The target is the pilus assembly protein PilZ from Gemmobacter, or possibly one domain of it. Its site comprised an exposed strand around Ile72 to Ser77, the flanking loops, and a helix bearing Arg85, Arg89 and Val97.

Target sequence: MLAAVPAVADPRITCRGPEGGHLGAGPACSSLTGLLAGRNVVVTLQLTRDEPQALAGRLIWQTTGGMVSGPIVEVTSADRPLDRRAGERLARGLVQVSDLP

Starting minibinder: QRNNEEEYTFEIAVIDPETGSRLYFRITFDEEQKRRIIRALRARNRNTDDFYYWAYSLLLSIFLQ

Predicted starting complex, target first:
Amino acid sequence: MLAAVPAVADPRITCRGPEGGHLGAGPACSSLTGLLAGRNVVVTLQLTRDEPQALAGRLIWQTTGGMVSGPIVEVTSADRPLDRRAGERLARGLVQVSDLP
Amino acid sequence: QRNNEEEYTFEIAVIDPETGSRLYFRITFDEEQKRRIIRALRARNRNTDDFYYWAYSLLLSIFLQ
Repeated sequence: MLAAVPAVADPRITCRGPEGGHLGAGPACSSLTGLLAGRNVVVTLQLTRDEPQALAGRLIWQTTGGMVSGPIVEVTSADRPLDRRAGERLARGLVQVSDLP
Repeated sequence: QRNNEEEYTFEIAVIDPETGSRLYFRITFDEEQKRRIIRALRARNRNTDDFYYWAYSLLLSIFLQ
């Protein structure tokens, strides 16, 4: 049996909830994983809010110069629970603002 | 001494046409992050003299996606 190493690097993505606990596959984490597919990055999504009407967080990523912490992006709803697109919107905003390698 | 100079916040409010929900999109960053953002924008764009236009445009793009 030959072990093959893929030519495409996989990202290393860790997602953490607001209290620093380990977060499983949530909507924002799933979206981030999809957006970073095929990229050679080491990234933590640190949520700062994860509530029915508020989703917020930042990316923390590895560079050759060390760890970098990015801006916080927040999506909130004034009148009803956030829908599934909130996670995608958060993830896209974080990737756009964070200048990942 | 820490003060409000250490953080910048930009926000838009929109109505989601699909659901009618009132949404707020916000970005918060410190001086170091601002400098990185400006450096990155200059590497990609020729007209990034006014950083708040970038922040506002980004928030709109998050909503429009």

The binder's second strand paired with the target strand backbone to backbone, with its helices lying alongside. Nothing here was measured: every structure and outcome was computed. Each trial mutated the template, meaning the best design so far, and was judged against it.

The first trial, T19A+R22S+R36L+L58R, rendered the binder far less sticky in the prediction. No reliable pose emerged. In the template, binder Arg22 and Arg36 had rested on target Ala78 and Val68, and binder Leu58 on target Gln96 and Val97. A charge in that last, snug contact may have been costly, but the mutations were not separated.

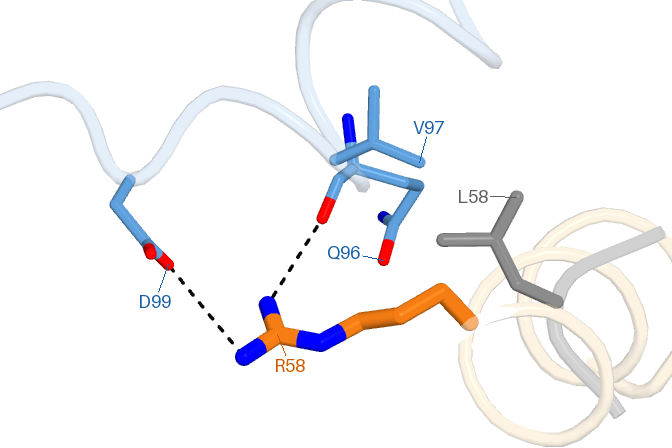
L58R near target Gln96, Val97 and Asp99, with the old side chain gray, the new one orange and target residues blue. Only one of the repeated predictions is pictured each time, with dashes for its possible hydrogen bonds; the discussion ignores those that don't recur across predictions.

In the D16Y+S21W+R26G+T28I variant, predicted recognition of the target was poorer. Tyrosine at binder position 16 gave up salt bridges to target Arg85 and Arg89, and glycine at 26 gave up the bridge to Glu74. Binder Trp21 added packing on target Asp83, as did Ile28 on target Ile72, but this apparently could not repay the lost charge pairs.

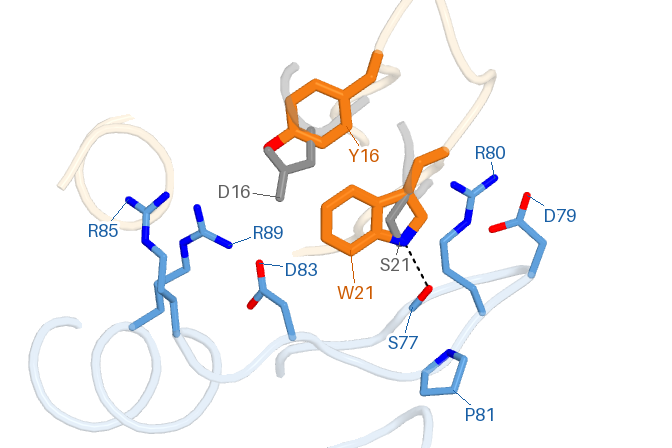
S21W and D16Y beside target Ser77, Arg80, Asp83, Arg85 and Arg89.

Modeling L23K+I62D suggested severely impaired binding. The complex had no dependable arrangement. Binder Leu23 had lain against target Ser77, and binder Ile62 against Arg89 and Gly93 of the target helix. Both became charged, and charged groups are costly to strip of water.

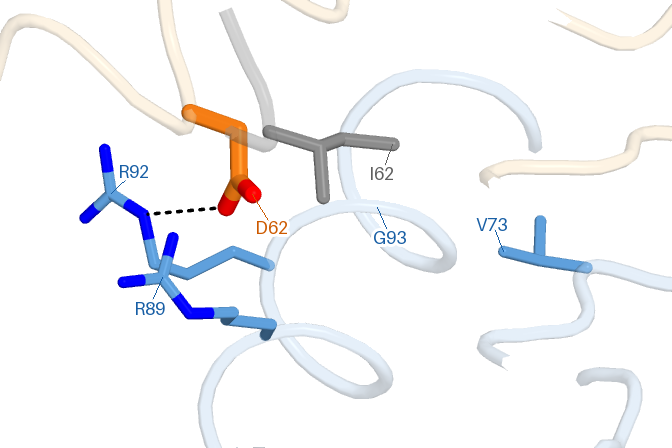
I62D among target Val73, Arg89, Arg92 and Gly93.

G20V+I62D made the binder less sticky in the model. Valine at binder position 20, like glycine, only grazed the target loop. Binder Asp62 merely brushed target Arg92, Gly93 and Gln96, forming no salt bridge despite the nearby arginines. Both trials containing I62D lost ground, suggesting that this spot prefers a hydrophobic side chain.

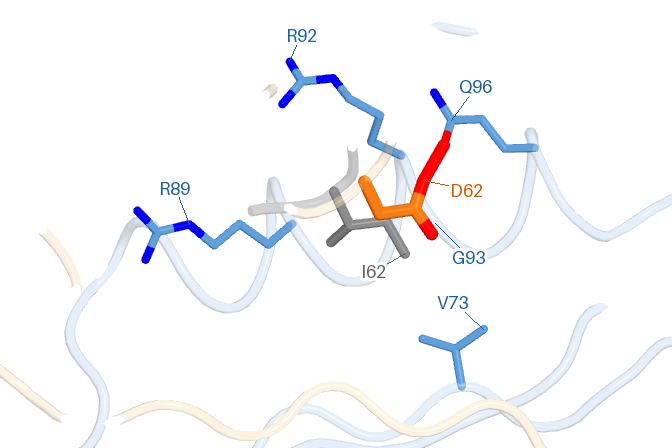
I62D facing target Arg89, Arg92, Gly93 and Gln96.

With E18I+R22K+L23F+Q65Y, computed recognition fell below the template's. Isoleucine at binder position 18 lost the salt bridge to target Arg85, while binder Lys22 kept the strand pairing but lost a hydrogen bond to Asp79. Binder Thr19 and Ser21 also shed hydrogen bonds. Binder Phe23 still covered target Ser77 and Tyr65 reached target Arg85 and Arg92, but the loosening around the target loop probably mattered more.

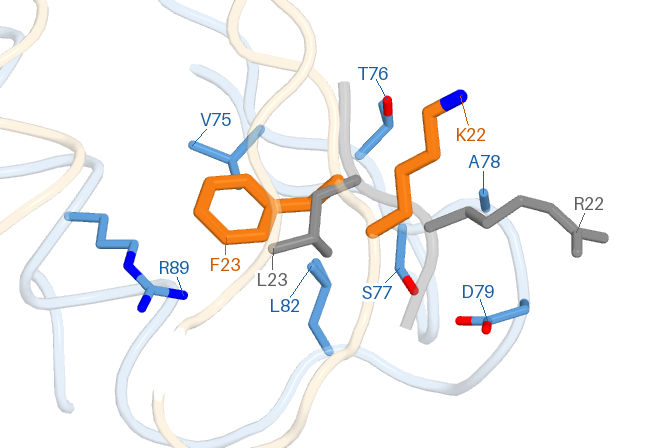
L23F and R22K alongside target Ser77, Ala78 and Asp79.

R26M+R36Q+Q65D appeared to leave predicted binding about the same. Methionine at binder position 26 packed on target Glu74 instead of pairing with its charge. Binder Gln36 traded target Val68 for Trp61 and the Ser69 backbone. Binder Asp65 bridged to target Arg92, though close to the like charge of Glu88, and binder Arg39 paired with target Asp99. Gains and losses may have canceled, and the template was kept.

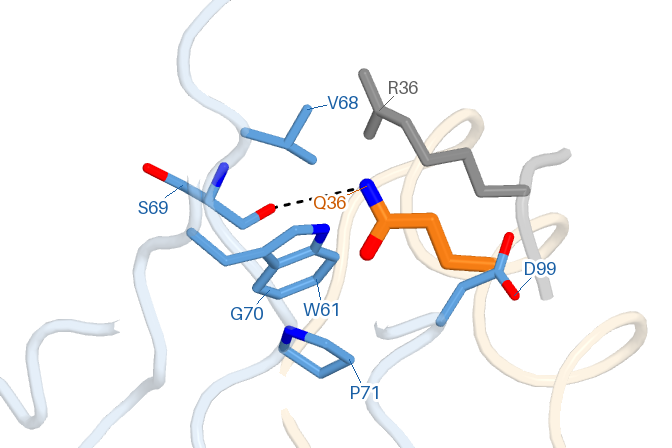
R36Q near target Trp61, Val68 and Ser69.

R26Q+I27A+Q33M left the modeled binder much less sticky. Its placement was too uncertain to read new contacts. Binder Gln33, in the first helix, had hydrogen-bonded to the backbone of target Ser69 and Gly70, which methionine's side chain cannot replicate. The bridge from binder Arg26 to target Glu74 went too, and shrinking the lightly contacting Ile27 may have disturbed the binder's own packing.

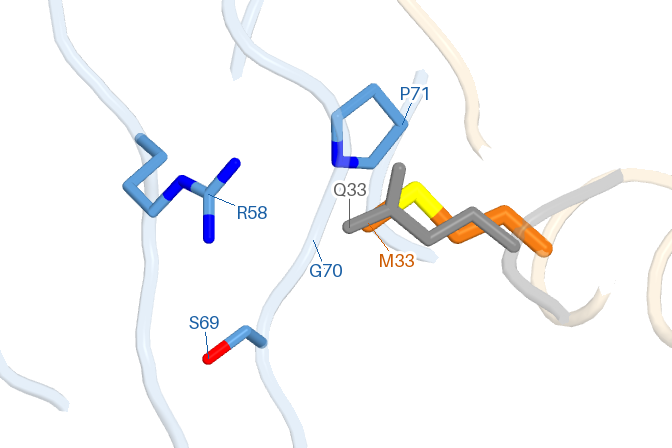
Q33M beside target Ser69, Gly70 and Pro71.

In the F25H+Q33E variant, recognition was expected to be far poorer. Again no trustworthy complex formed. Binder Phe25 had packed on target Val75 and Arg89, and histidine is smaller and more polar. Glutamate keeps glutamine's shape but cannot donate hydrogen bonds to a backbone. Either change could have been responsible.

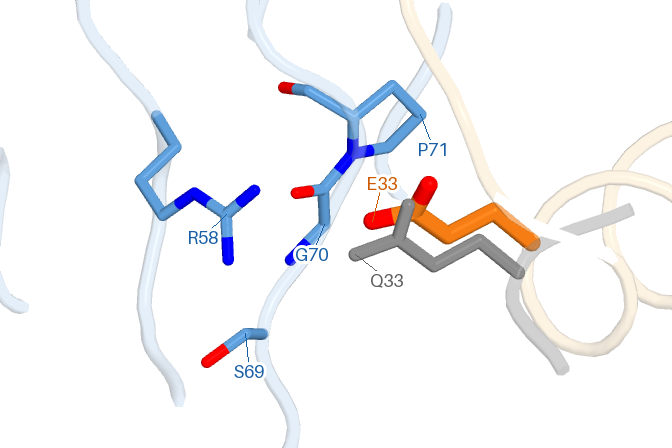
Q33E beside target Arg58, Ser69, Gly70 and Pro71.

Simulated binding seemed essentially unaffected by E18V+S21A+R26V. Binder Val18 still packed on target Arg85, Ala21 on target Arg80, and Val26 kept the backbone pairing with target Glu74. The side-chain salt bridges and hydrogen bonds at these positions thus looked dispensable, perhaps because water competes well for exposed polar groups. The template stayed.

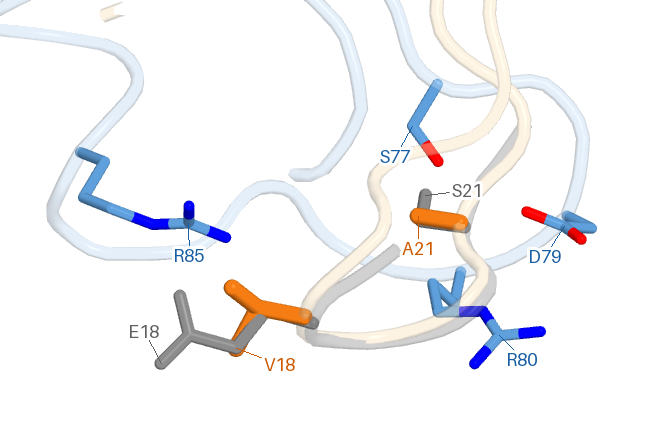
S21A and E18V near target Ser77, Asp79, Arg80 and Arg85.

S21L+F29A+L58D+Q65W reduced the binder's predicted stickiness. Alanine at binder position 29 hardly reached target Pro71, and aspartate at 58 left Gln96 and Val97. Binder Ile62 also came off the target helix, and binder Asp16 lost target Arg85. New packing, including binder Leu21 on target Ser77 and Trp65 on target Glu88 and Arg92, apparently did not make up for the lost hydrophobic contacts.

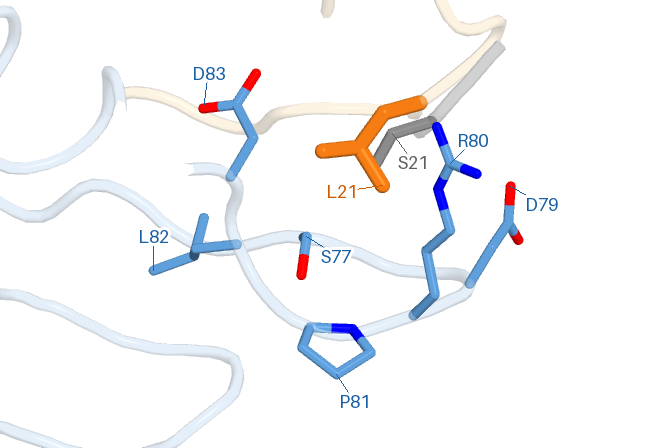
S21L against target Ser77, Asp79 and Arg80.

For D16R+I37V, modeled recognition was weaker than the template's. Binder Asp16, on the first strand, had paired with target Arg85 and Arg89; arginine there found no lasting partner, plausibly through repulsion. Binder Glu18 lost its bridge as well. Binder Val37 settled on target Pro71 and new bridges formed to target Asp99, so the charge reversal was the likelier culprit.

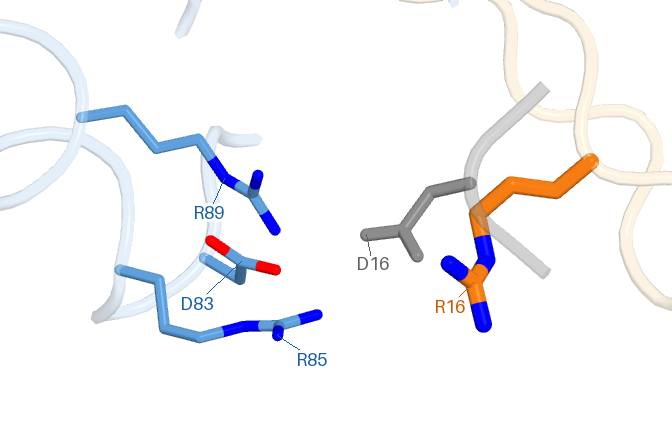
D16R near target Asp83, Arg85 and Arg89.

S21W+F29M+Q33L+R36V appeared to impair binding greatly in the computation. The binder adopted a different pose, in which its residues 21, 33 and 36 held no stable contact and Met29 only skimmed target Arg89. Binder Phe29, Gln33 and Arg36 had together gripped the target from Val68 to Pro71, so changing them all may have removed an anchor.

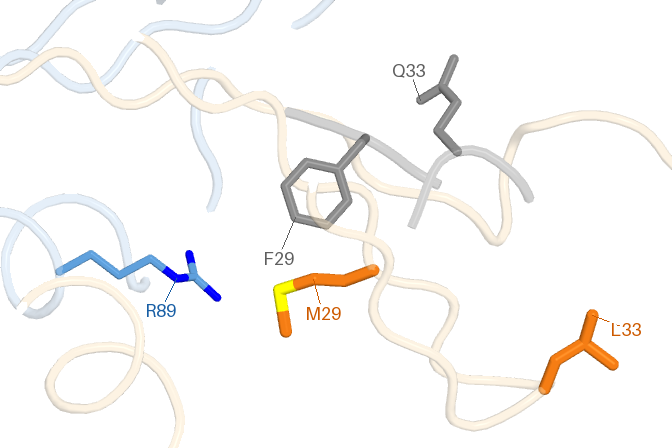
Q33L and F29M with target Arg89, the old binder being overlaid on the new pose.

Y24T+N45G rendered the binder stickier in the prediction. Threonine at binder position 24 kept the backbone pairing with target Thr76 but gave up tyrosine's packing on Ala78, and loop position 45 had no steady contact either way. These contacts do not explain the gain, although threonine suits strands and glycine can ease turns. Both mutations entered the template.

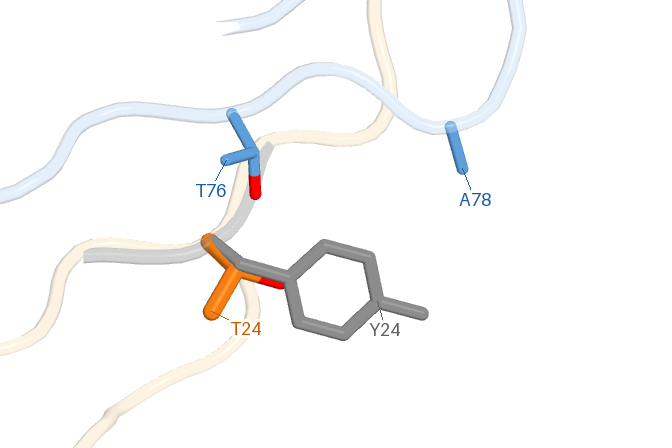
Y24T opposite target Thr76 and Ala78.

In the T19K+R22D+T24K+F63E variant, predicted recognition was much poorer than in the new template. Binder Lys19 gained a salt bridge to target Asp83 but lost the hydrogen bond to Arg80. Binder Asp22 let go of target Asp79, possibly repelled by it, and binder Ser21 and Asp16 also lost interactions. Binder Lys24 kept the strand pairing, while Glu63 lost touch with the target.

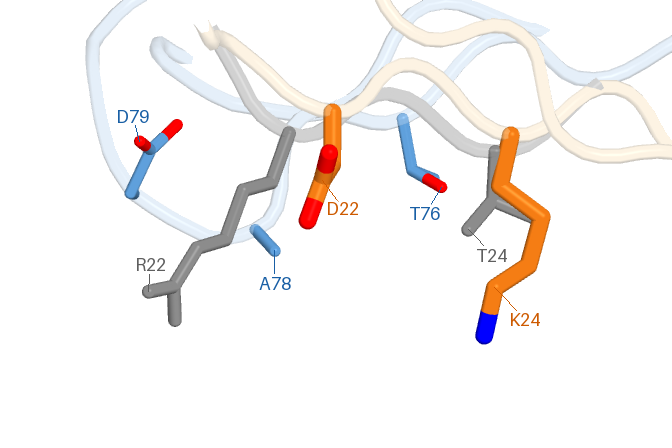
R22D and T24K beside target Thr76, Ala78 and Asp79.

Modeling S21A+T24Y+L58I+F63A pointed to enhanced binding. Binder Ala21 kept its packing on target Arg80 without serine's hydrogen bonds, and the restored Tyr24 covered target Ala78 again. Binder Ile58 preserved the contact with target Gln96 and Val97. The backbone of binder Ala63 hydrogen-bonded to target Arg89, while binder Ile62 shifted onto target Arg92. The second helix may have seated better, but no single mutation could be credited. All were carried forward.

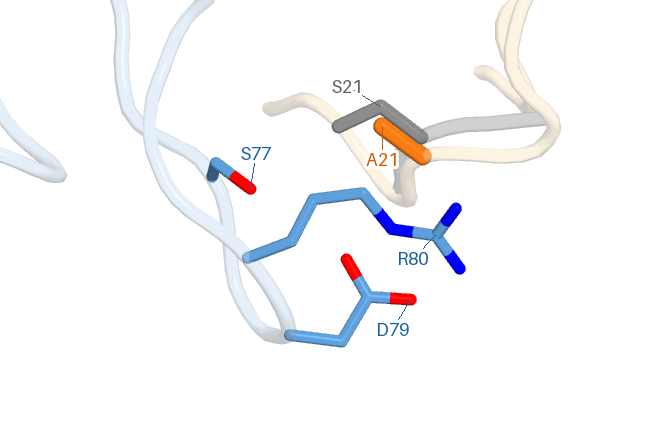
S21A near target Ser77, Asp79 and Arg80.

N4G+Y24T+I37A made the computed binder stickier than that template. Binder position 4 had no lasting target contact, Thr24 again gave up target Ala78, and Ala37 dropped a faint touch on Pro71. Binder Gln33 regained packing on that proline, perhaps given room by the smaller neighbor. Improvements had accompanied both directions of the swap at position 24, so neither residue was clearly preferable. This variant became the template.

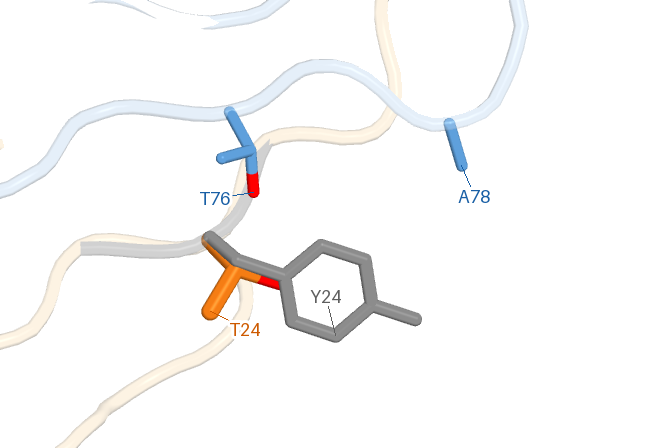
Y24T alongside target Thr76 and Ala78.

That design was the best overall, predicted to be far better than the start and to form a confidently modeled interface. It carried N4G+S21A+Y24T+I37A+N45G+L58I+F63A.

Final sequence: QRNGEEEYTFEIAVIDPETGARLTFRITFDEEQKRRAIRALRARGRNTDDFYYWAYSILLSIALQ

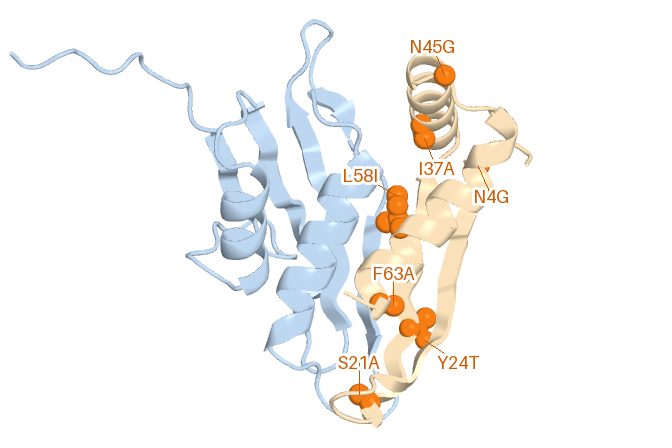
The whole final complex, with the target pale blue, the binder pale orange and side chains differing from the start as orange spheres.

The predictions favored a binder whose positions 22, 24, 26 and 28 paired through their backbones with target Ala78, Thr76, Glu74 and Ile72. Side chains at 24 and 26 had some freedom, and alanine sufficed at 21. At one end of this strand, the favored designs kept binder Asp16 against target Arg85 and Arg89, with Arg22 beside target Asp79. At the other, they kept binder Gln33 as a hydrogen-bond partner for the target backbone at Ser69 and Gly70.

Hydrophobic side chains were favored in between: binder Leu23 on target Ser77, Phe25 on Val75 and Arg89, Phe29 on Pro71, leucine or isoleucine at 58 on Gln96 and Val97, and Ile62 over Gly93. Although the mutations were always tested in groups, the predictions argued against charges at binder positions 23, 58 or 62, against losing the acid at 16, and against replacing Gln33.